# A nanobody on the Trp12–Arg23 helix of a Nocardia recombinase domain

## The surface under the binder

The patch covered here is mostly helical. One stretch is greasy, with a tryptophan, a leucine and several valines, and it ends in two neighboring arginines. A histidine on a nearby strand lies at the edge. A binder therefore has to offer oily side chains along the middle and polar or acidic ones toward the arginines.

The target is a resolvase/invertase-type recombinase catalytic domain from Nocardia, a family of enzymes that cut and rejoin DNA. The binder is a nanobody of 115 residues. Every structure and every outcome below was computed, not measured at the bench, so whether any of these designs really binds is unknown.

Target sequence: MIYGYARAAHPWDLTVEVVSLRRSGCDHVFHDAYTEDDPREDWAQLIERVQPGDTIRFVEFDRVARDTDEAVFILDGLTELGVQTEFLVHRH

Starting nanobody: QVQLQESGGGLVQAGGSLRLSCAASGSLFGDLAWTWYRQAPGKQREWVATMLSEGDIDYASSVEGRFTLSRDNAKNTVYLQMNSLKPEDTAVYYCNLFLNLKDYWGQGTQVTVSS

The predicted pose of the binder on its target:
Amino acid sequence: MIYGYARAAHPWDLTVEVVSLRRSGCDHVFHDAYTEDDPREDWAQLIERVQPGDTIRFVEFDRVARDTDEAVFILDGLTELGVQTEFLVHRH
Amino acid sequence: QVQLQESGGGLVQAGGSLRLSCAASGSLFGDLAWTWYRQAPGKQREWVATMLSEGDIDYASSVEGRFTLSRDNAKNTVYLQMNSLKPEDTAVYYCNLFLNLKDYWGQGTQVTVSS
């Protein structure tokens, strides 16, 4: 399965991200709006669903987490689970 | 509650044309995107084309140059003009409206392209 995860502060930006991930071939796209309490409900559902060999696709690196150290920690954990990660805005 | 009605599907010979319609009920406010998907028997759903509310339209490479997405805002309707149809275009075509981060789906309309 190829999953997408979108995260943005404004509904239009989130709409654009979800659309971009769907166009790239994601089977399902999960999304969370950024808020101060940010429970990341869709992220939690995605993590429960994902299996070894699946891919999670993001638009950009900072969609993983706002803090770079947290994002690296999350990506390392996904790698340990056998989950691949991809980014749309990753140029050659 | 938004409801979508697809129409315009049918049987056509290869090289022919069809025009699909997707009409939404009610008033549409907010951020939205219109998308056509298609699904052939035994295959995963395939993205075909998307129109954002303020202009950008994108097509899958398999249909680019043959399919044209357009809209009539007065009727809350989008159209998919399908030209130079191939047997590979045979599928159920689904209209999706992504409005304020919520998906609305039509029931689908069958397109069959015979050789």

Numbering runs sequentially along each chain, so the nanobody numbers are not those of a standard antibody scheme.

In the starting model, the binder's Asp31 in CDR1 packed against the target's Trp12, and its side chain hydrogen-bonded to the Trp12 backbone. In CDR2, Thr50 rested on Val19, Leu52 on Trp12 and Val19, and Asp58 formed a salt bridge with Arg23, which framework Trp47 also touched. In CDR3, Phe98 covered Thr15 and Val18, Leu101 sat on Leu14, and Asp103 paired with Arg22.

## The three loops along the helix

Trial 1 combined Leu52→Ile + Asp58→Gly + Phe98→Leu. The triple variant was predicted to bind far more weakly than the starting design, which remained the current lead. Leu52 had covered Trp12 and Val19, Asp58 had paired with Arg23, and Phe98 had covered Thr15 and Val18. The model could not place the variant reliably, so its new contacts are unknown. Glycine has no charge to offer Arg23, which may have contributed, but the three changes cannot be separated.

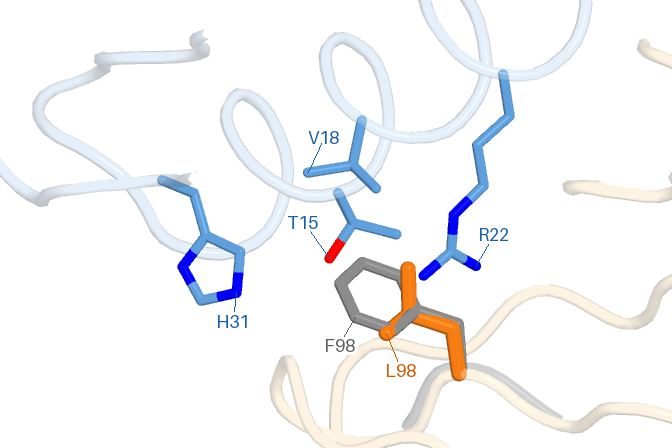
Phe98→Leu in close-up, with the old side chain in gray, the new one in orange and the target's Thr15, Val18, Arg22 and His31 in blue. In every panel, a dashed line is a polar contact in that particular model; the text counts only contacts that most of the models share.

Trial 2 brought Asp31→Glu + Leu52→Phe. This pair was predicted to destabilize the complex, and the lead did not change. Asp31 had held the Trp12 backbone through its side chain, while Leu52 lay on Trp12 and Val19. Glutamate keeps the negative charge but is longer, and phenylalanine is bulkier than leucine, so a size mismatch is a reasonable inference. No dependable pose was available to test it.

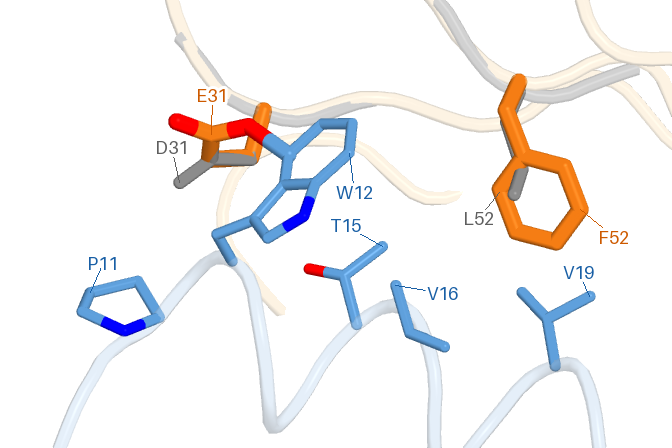
Asp31→Glu and Leu52→Phe beside the target's Pro11, Trp12, Thr15, Val16 and Val19.

Trial 3 made one substitution, Thr50→Ala. Predicted binding was about the same, and the current lead stayed in place. Thr50 had packed on the target's Val19. In the variant, Ala50 lay against Arg23 instead, and its backbone hydrogen-bonded to that arginine. Trp47 also gained a hydrogen bond to the Arg23 backbone, Leu52 reached Val16, and Asp56 took up a salt bridge with Arg23 as Asp58 lost its own. Gains and losses probably offset one another.

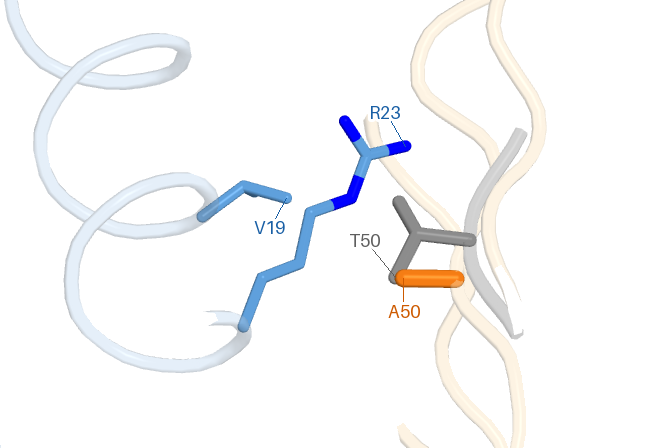
Thr50→Ala, drawn with Val19 and Arg23 of the target.

Trial 4 paired Asp31→Leu + Phe98→Trp. It was predicted to bind much more weakly, leaving the starting design in the lead. Leucine cannot make the side-chain hydrogen bond that Asp31 gave the Trp12 backbone, and that loss may have hurt. Tryptophan was also larger than the phenylalanine that had covered Thr15 and Val18. With no trustworthy pose, the blame cannot be divided.

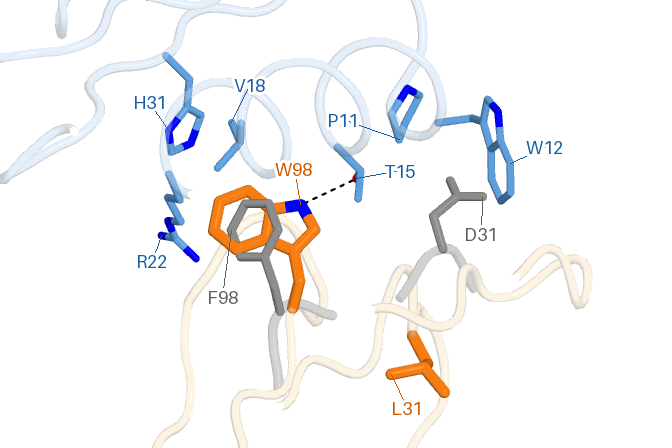
Asp31→Leu and Phe98→Trp near the target's Pro11, Trp12, Thr15, Val18, Arg22 and His31.

## Position 54 and the CDR3 leucines

Trial 5 joined Glu54→Asn + Phe98→Leu. The double variant was predicted to bind more tightly, and it became the current lead. Glu54 had made no steady contact with the target, whereas Asn54 packed on Trp12. Leu98 kept the Val18 contact but gave up Thr15, and the unchanged Leu101 now also reached His31. Removing an idle charge beside an aromatic ring may have helped, though the two substitutions were never tested apart.

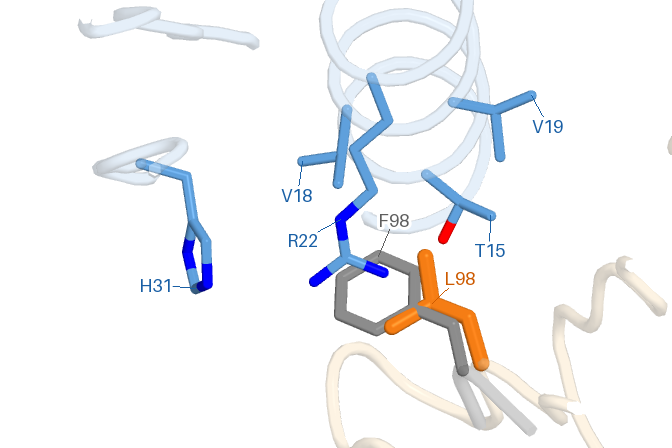
Phe98→Leu among Thr15, Val18, Val19, Arg22 and His31 of the target.

Trial 6 started from that new lead with Asn54→Thr + Leu98→Glu + Asp103→Glu. The prediction was a far weaker complex, so the lead held. Before the change, Asn54 lay on Trp12, Leu98 on Val18, and Asp103 bridged to Arg22. A charged glutamate is a poor match for the oily Val18, which is the likeliest source of trouble. Still, three positions moved together, and the model settled on no clear arrangement.

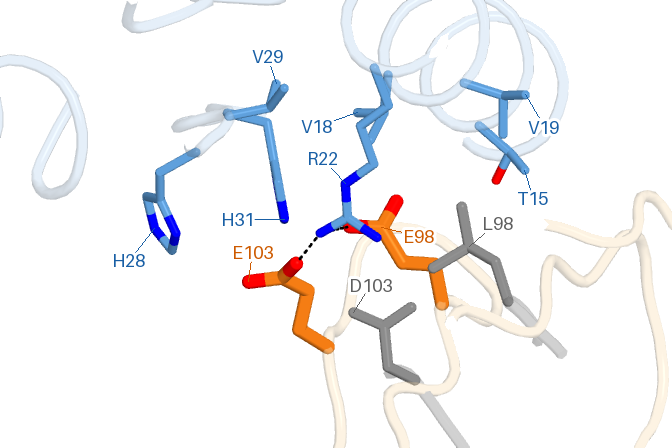
Leu98→Glu and Asp103→Glu with the target's Thr15, Val18, Val19, Arg22, His28, Val29 and His31.

Trial 7 combined Asn54→Leu + Leu101→Ile. It too was predicted to destabilize the complex severely, and the lead was kept. Asn54 had been packing on Trp12, and Leu101 had touched Leu14, Thr15 and His31. Isoleucine is as oily as leucine but branches closer to the backbone, so shape may matter at 101. That remains a guess, because the pose was unreliable and position 54 changed as well.

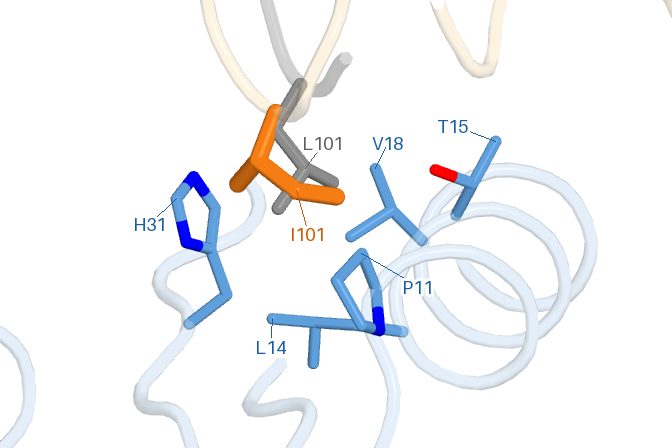
Leu101→Ile facing Pro11, Leu14, Thr15, Val18 and His31 on the target.

Trial 8 made Asp31→Glu + Ser53→Gly + Asn96→Ile. Predicted binding fell by a large margin, and the lead was unchanged. Asp31 still held Trp12 in the lead, while Ser53 only grazed Trp12 and Asn96 only grazed Arg22. Isoleucine put an oily group near a charged arginine, a plausible cost. The result cannot be assigned to any one of the three, and the variant's contacts could not be read.

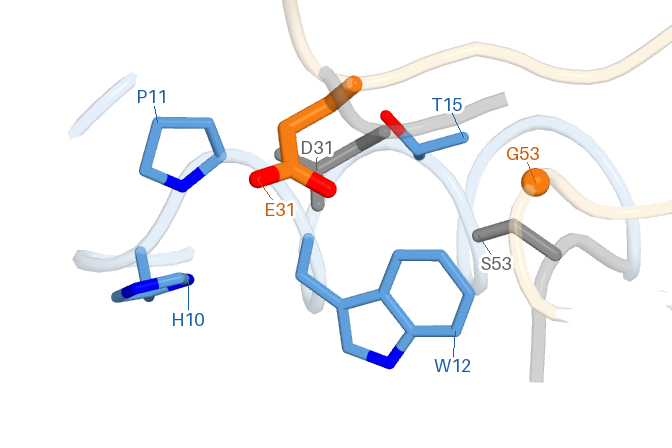
Asp31→Glu and Ser53→Gly next to the target's His10, Pro11, Trp12 and Thr15.

## Arg23, Trp12 and the His31 edge

Trial 9 introduced Phe29→Thr + Leu32→Tyr + Asp58→Gln. This variant was predicted to stabilize the complex, and it took over as the current lead. Position 29 had no steady target contact before or after. At 32, a slight touch on Trp12 became a slight touch on Thr15. At 58, the salt bridge with Arg23 gave way to a hydrogen bond, and Leu101 gained a backbone hydrogen bond to His31. Glutamine evidently could still serve Arg23 without a charge, but the gain belongs to the trio.

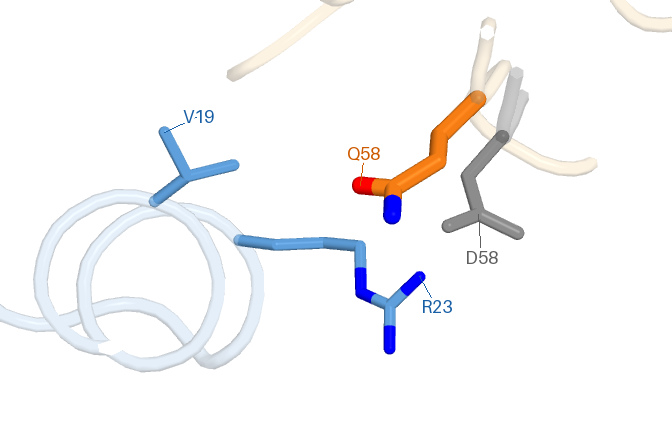
Asp58→Gln together with the target's Val19 and Arg23.

Trial 10 tried Leu52→Ser + Ser53→Thr + Asp103→Glu. The outcome was a much weaker predicted complex, and the lead stood. Leu52 had covered Trp12 and Val19, and Asp103 had paired with Arg22, while Ser53 made only light contact with Trp12. Serine is small and polar, so it probably left the oily surface under position 52 poorly covered. The other two changes may have added to the damage, and no firm pose emerged.

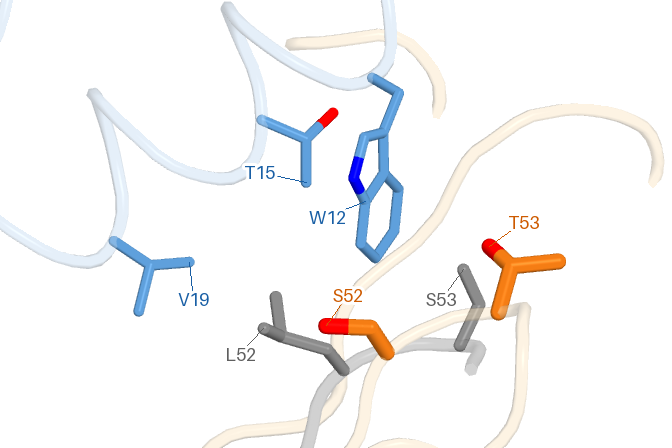
Leu52→Ser and Ser53→Thr over Trp12, Thr15 and Val19 of the target.

Trial 11 grouped Asp31→Val + Ser53→Phe + Leu101→Gln. Binding was predicted to be far weaker, and the lead did not move. Valine could not repeat the side-chain hydrogen bond from Asp31 to the Trp12 backbone. Leu101 had packed on Leu14, Thr15 and His31, where glutamine is more polar. Either loss could have mattered, and so could the bulk added at 53; the model gave no clear view of the result.

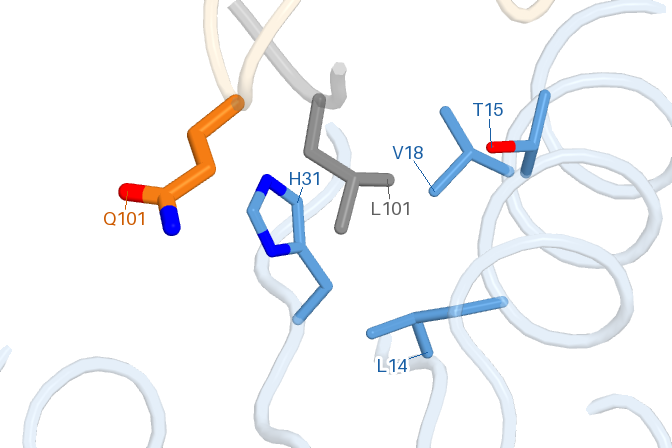
Leu101→Gln, laid onto the earlier design's pose, with the target's Leu14, Thr15, Val18 and His31.

Trial 12 changed one residue, Leu101→Phe. Even alone, it was predicted to weaken binding greatly, so the lead was retained. Leu101 had been touching Leu14, Thr15 and His31, with its backbone hydrogen-bonded to His31. Phenylalanine is still oily, so the likelier problem was its larger, flat ring. The variant's own pose was too uncertain to confirm that.

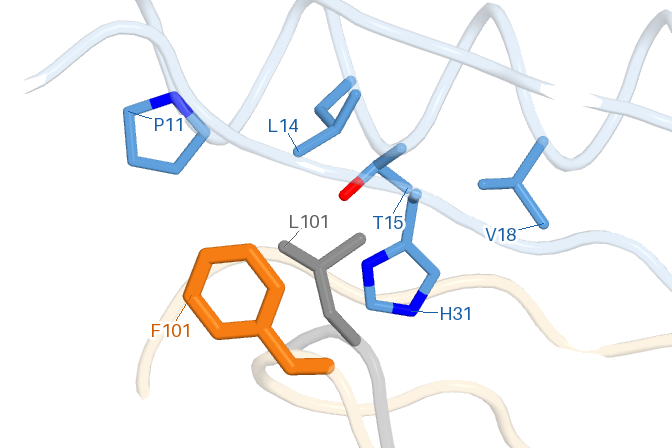
Leu101→Phe, laid onto the earlier design's pose, near Pro11, Leu14, Thr15, Val18 and His31 of the target.

## Position 50 and the tip of CDR3

Trial 13 returned to Thr50→Ala, now in the lead carrying the changes from trials 5 and 9. This time it was predicted to bind more tightly, and it became the current lead. Thr50 had packed on Val19, which Ala50 only brushed. Trp47 gained contact with Arg22, and Leu52 shifted from Val19 to Val16 while staying on Trp12. The smaller alanine may have let its neighbors settle differently. The same substitution had been neutral in trial 3, so its value seems to depend on the surrounding sequence.

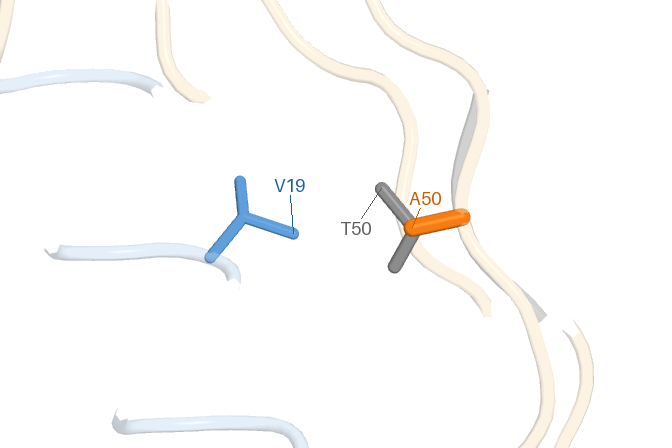
Thr50→Ala and the target's Val19.

Trial 14 assembled Ser53→Asp + Gln58→Asp + Leu98→Trp. It was predicted to bind far more weakly, and the lead was left alone. Gln58 had both hydrogen-bonded to and packed on Arg23, Leu98 had lain on Val18, and Ser53 had grazed Trp12. Aspartate at 58 could in principle pair with Arg23, as it did at the start, so the bulky tryptophan or the new charge at 53 may be the likelier culprit. Without a dependable pose, this stays open.

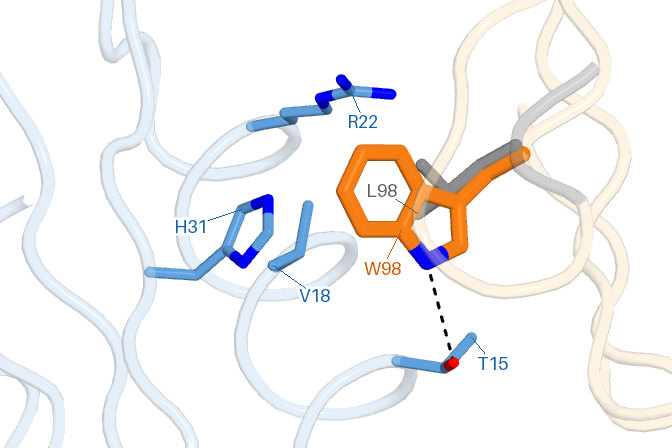
Leu98→Trp by Thr15, Val18, Arg22 and His31 of the target.

Trial 15 repeated Leu101→Phe in the newer lead. Again the complex was predicted to be strongly destabilized, and the lead remained. This time the contacts could be read. Phe101 kept Leu14, lost His31, and spread onto His10, Pro11 and Ala33. Asp31 also touched Pro11, and framework Tyr37 packed on and hydrogen-bonded to Arg22. More contacts did not mean a better prediction; the large ring may have pushed the loop out of its preferred fit.

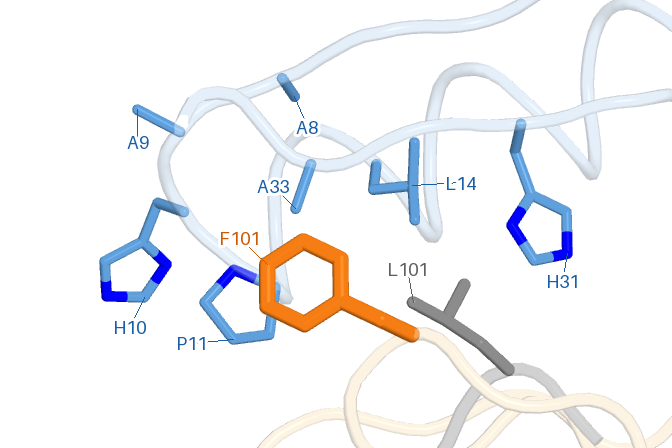
Leu101→Phe with Ala8, Ala9, His10, Pro11, Leu14, His31 and Ala33 of the target.

Trial 16 coupled Ser53→Gly + Leu101→Asn. The pair was predicted to bind far more weakly, and the lead persisted. Position 53 still only skimmed Trp12. Asn101 kept its contact with Leu14 but exchanged packing on His31 for a backbone hydrogen bond to it, while Asp31 added Pro11. Polar asparagine is probably a poorer partner than leucine for this oily spot, though the glycine may have contributed.

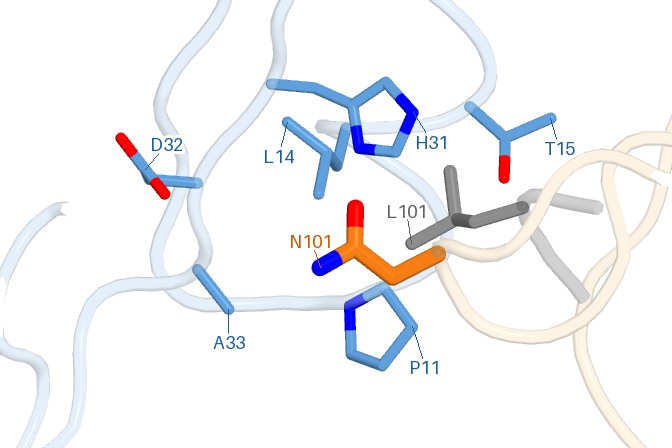
Leu101→Asn beside the target's Pro11, Leu14, Thr15, His31, Asp32 and Ala33.

## The Val18 side and the Trp12 side

Trial 17 isolated Leu98→Ile. It was predicted to bind more weakly, and the current lead kept its place. Leu98 had packed on Val18; Ile98 did the same and touched Arg22 as well. The listed contacts therefore do not explain the loss.

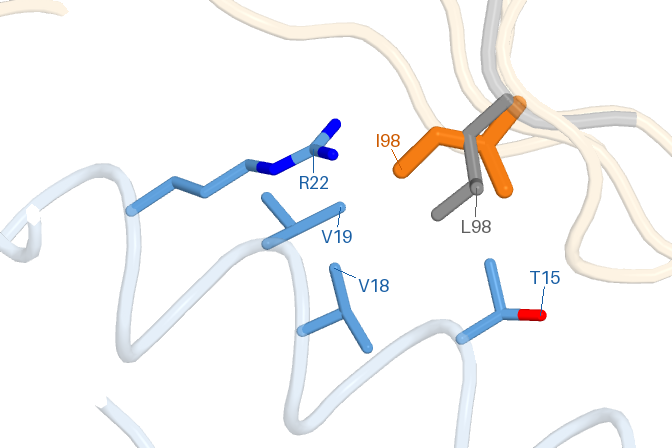
Leu98→Ile against the target's Thr15, Val18, Val19 and Arg22.

Trial 18 isolated Ser53→Tyr. This was also predicted to destabilize the complex, and the lead was not replaced. Ser53 had merely grazed Trp12, while Tyr53 packed on it. Stacking one aromatic residue near another looks attractive on paper, but the extra bulk may have cost more than the contact returned.

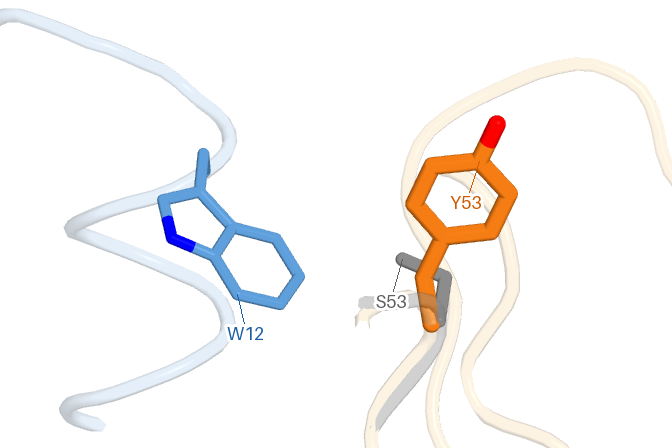
Ser53→Tyr and the target's Trp12.

Trial 19 put together Ala33→Phe + Leu98→Phe. Predicted binding dropped sharply, and the lead survived. Phe33 packed on Thr15, Val18, Val19 and Arg22, where Ala33 had made only slight contact, and Phe98 covered Val18, Arg22 and His31. Meanwhile, Asp31 lost its side-chain hydrogen bond to the Trp12 backbone, though it touched Pro11, and Leu52 moved from Val16 to Val19. Two large rings may have displaced the neighboring loops.

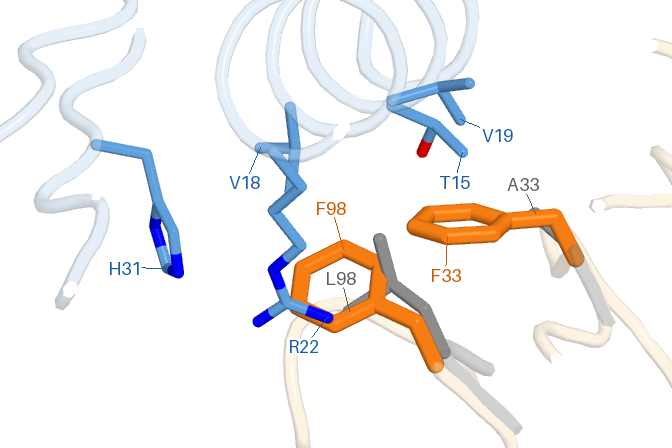
Leu98→Phe and Ala33→Phe around Thr15, Val18, Val19, Arg22 and His31 of the target.

## The complete interface

The best design overall was the lead from trial 13. It differed from the start by Phe29→Thr + Leu32→Tyr + Thr50→Ala + Glu54→Asn + Asp58→Gln + Phe98→Leu, and was predicted to bind far more tightly. Its modelled interface was confident.

Final nanobody: QVQLQESGGGLVQAGGSLRLSCAASGSLTGDYAWTWYRQAPGKQREWVAAMLSNGDIQYASSVEGRFTLSRDNAKNTVYLQMNSLKPEDTAVYYCNLLLNLKDYWGQGTQVTVSS

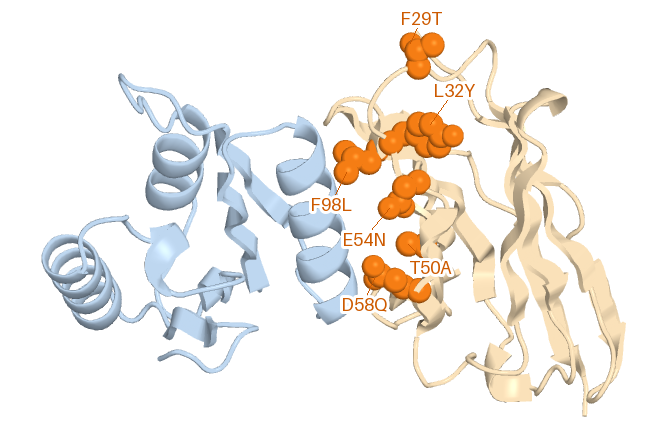
The whole final complex, with the target in pale blue, the binder in pale orange and the side chains that differ from the start as orange spheres.

## What this target wants from a binder

The predictions favor a close, modest fit over the helix rather than the largest possible contact area. At 101, leucine against Leu14 and His31 was the best choice seen. Phenylalanine was much worse in both solo tests, while isoleucine, glutamine and asparagine fared badly only in company. At 98, leucine on Val18 is favored: isoleucine alone was worse, and variants with tryptophan, glutamate or a return to phenylalanine all lost ground alongside other changes.

Near Trp12, the predictions favor keeping Asp31, whose side chain hydrogen-bonds to the tryptophan's backbone, and Leu52, which packs on Trp12 and Val16. Every replacement at either position lost, but always with partners. Asn54 also packs on Trp12 and arrived with a gain shared with Leu98. Ser53 is best left small, since tyrosine alone weakened the prediction; even so, glycine appeared only in losing combinations.

At the arginine end, Gln58 reaches Arg23 by hydrogen bonding and packing, Asn96 hydrogen-bonds to Arg22, and Asp103 forms a salt bridge with Arg22. Polar side chains suit this end, and a negative charge has a clear partner at 103. Glutamate there was tried only in losing groups, so its own effect is unknown. Alanine at 50 is favored in the final setting, beside Trp47 packing on both arginines.

What to avoid, on these predictions, is added bulk at 53 and 101, and, less certainly, charge facing Val18 or the loss of Asp31. A new contact is not a gain in itself: several variants touched more of the target and were still predicted to bind more weakly.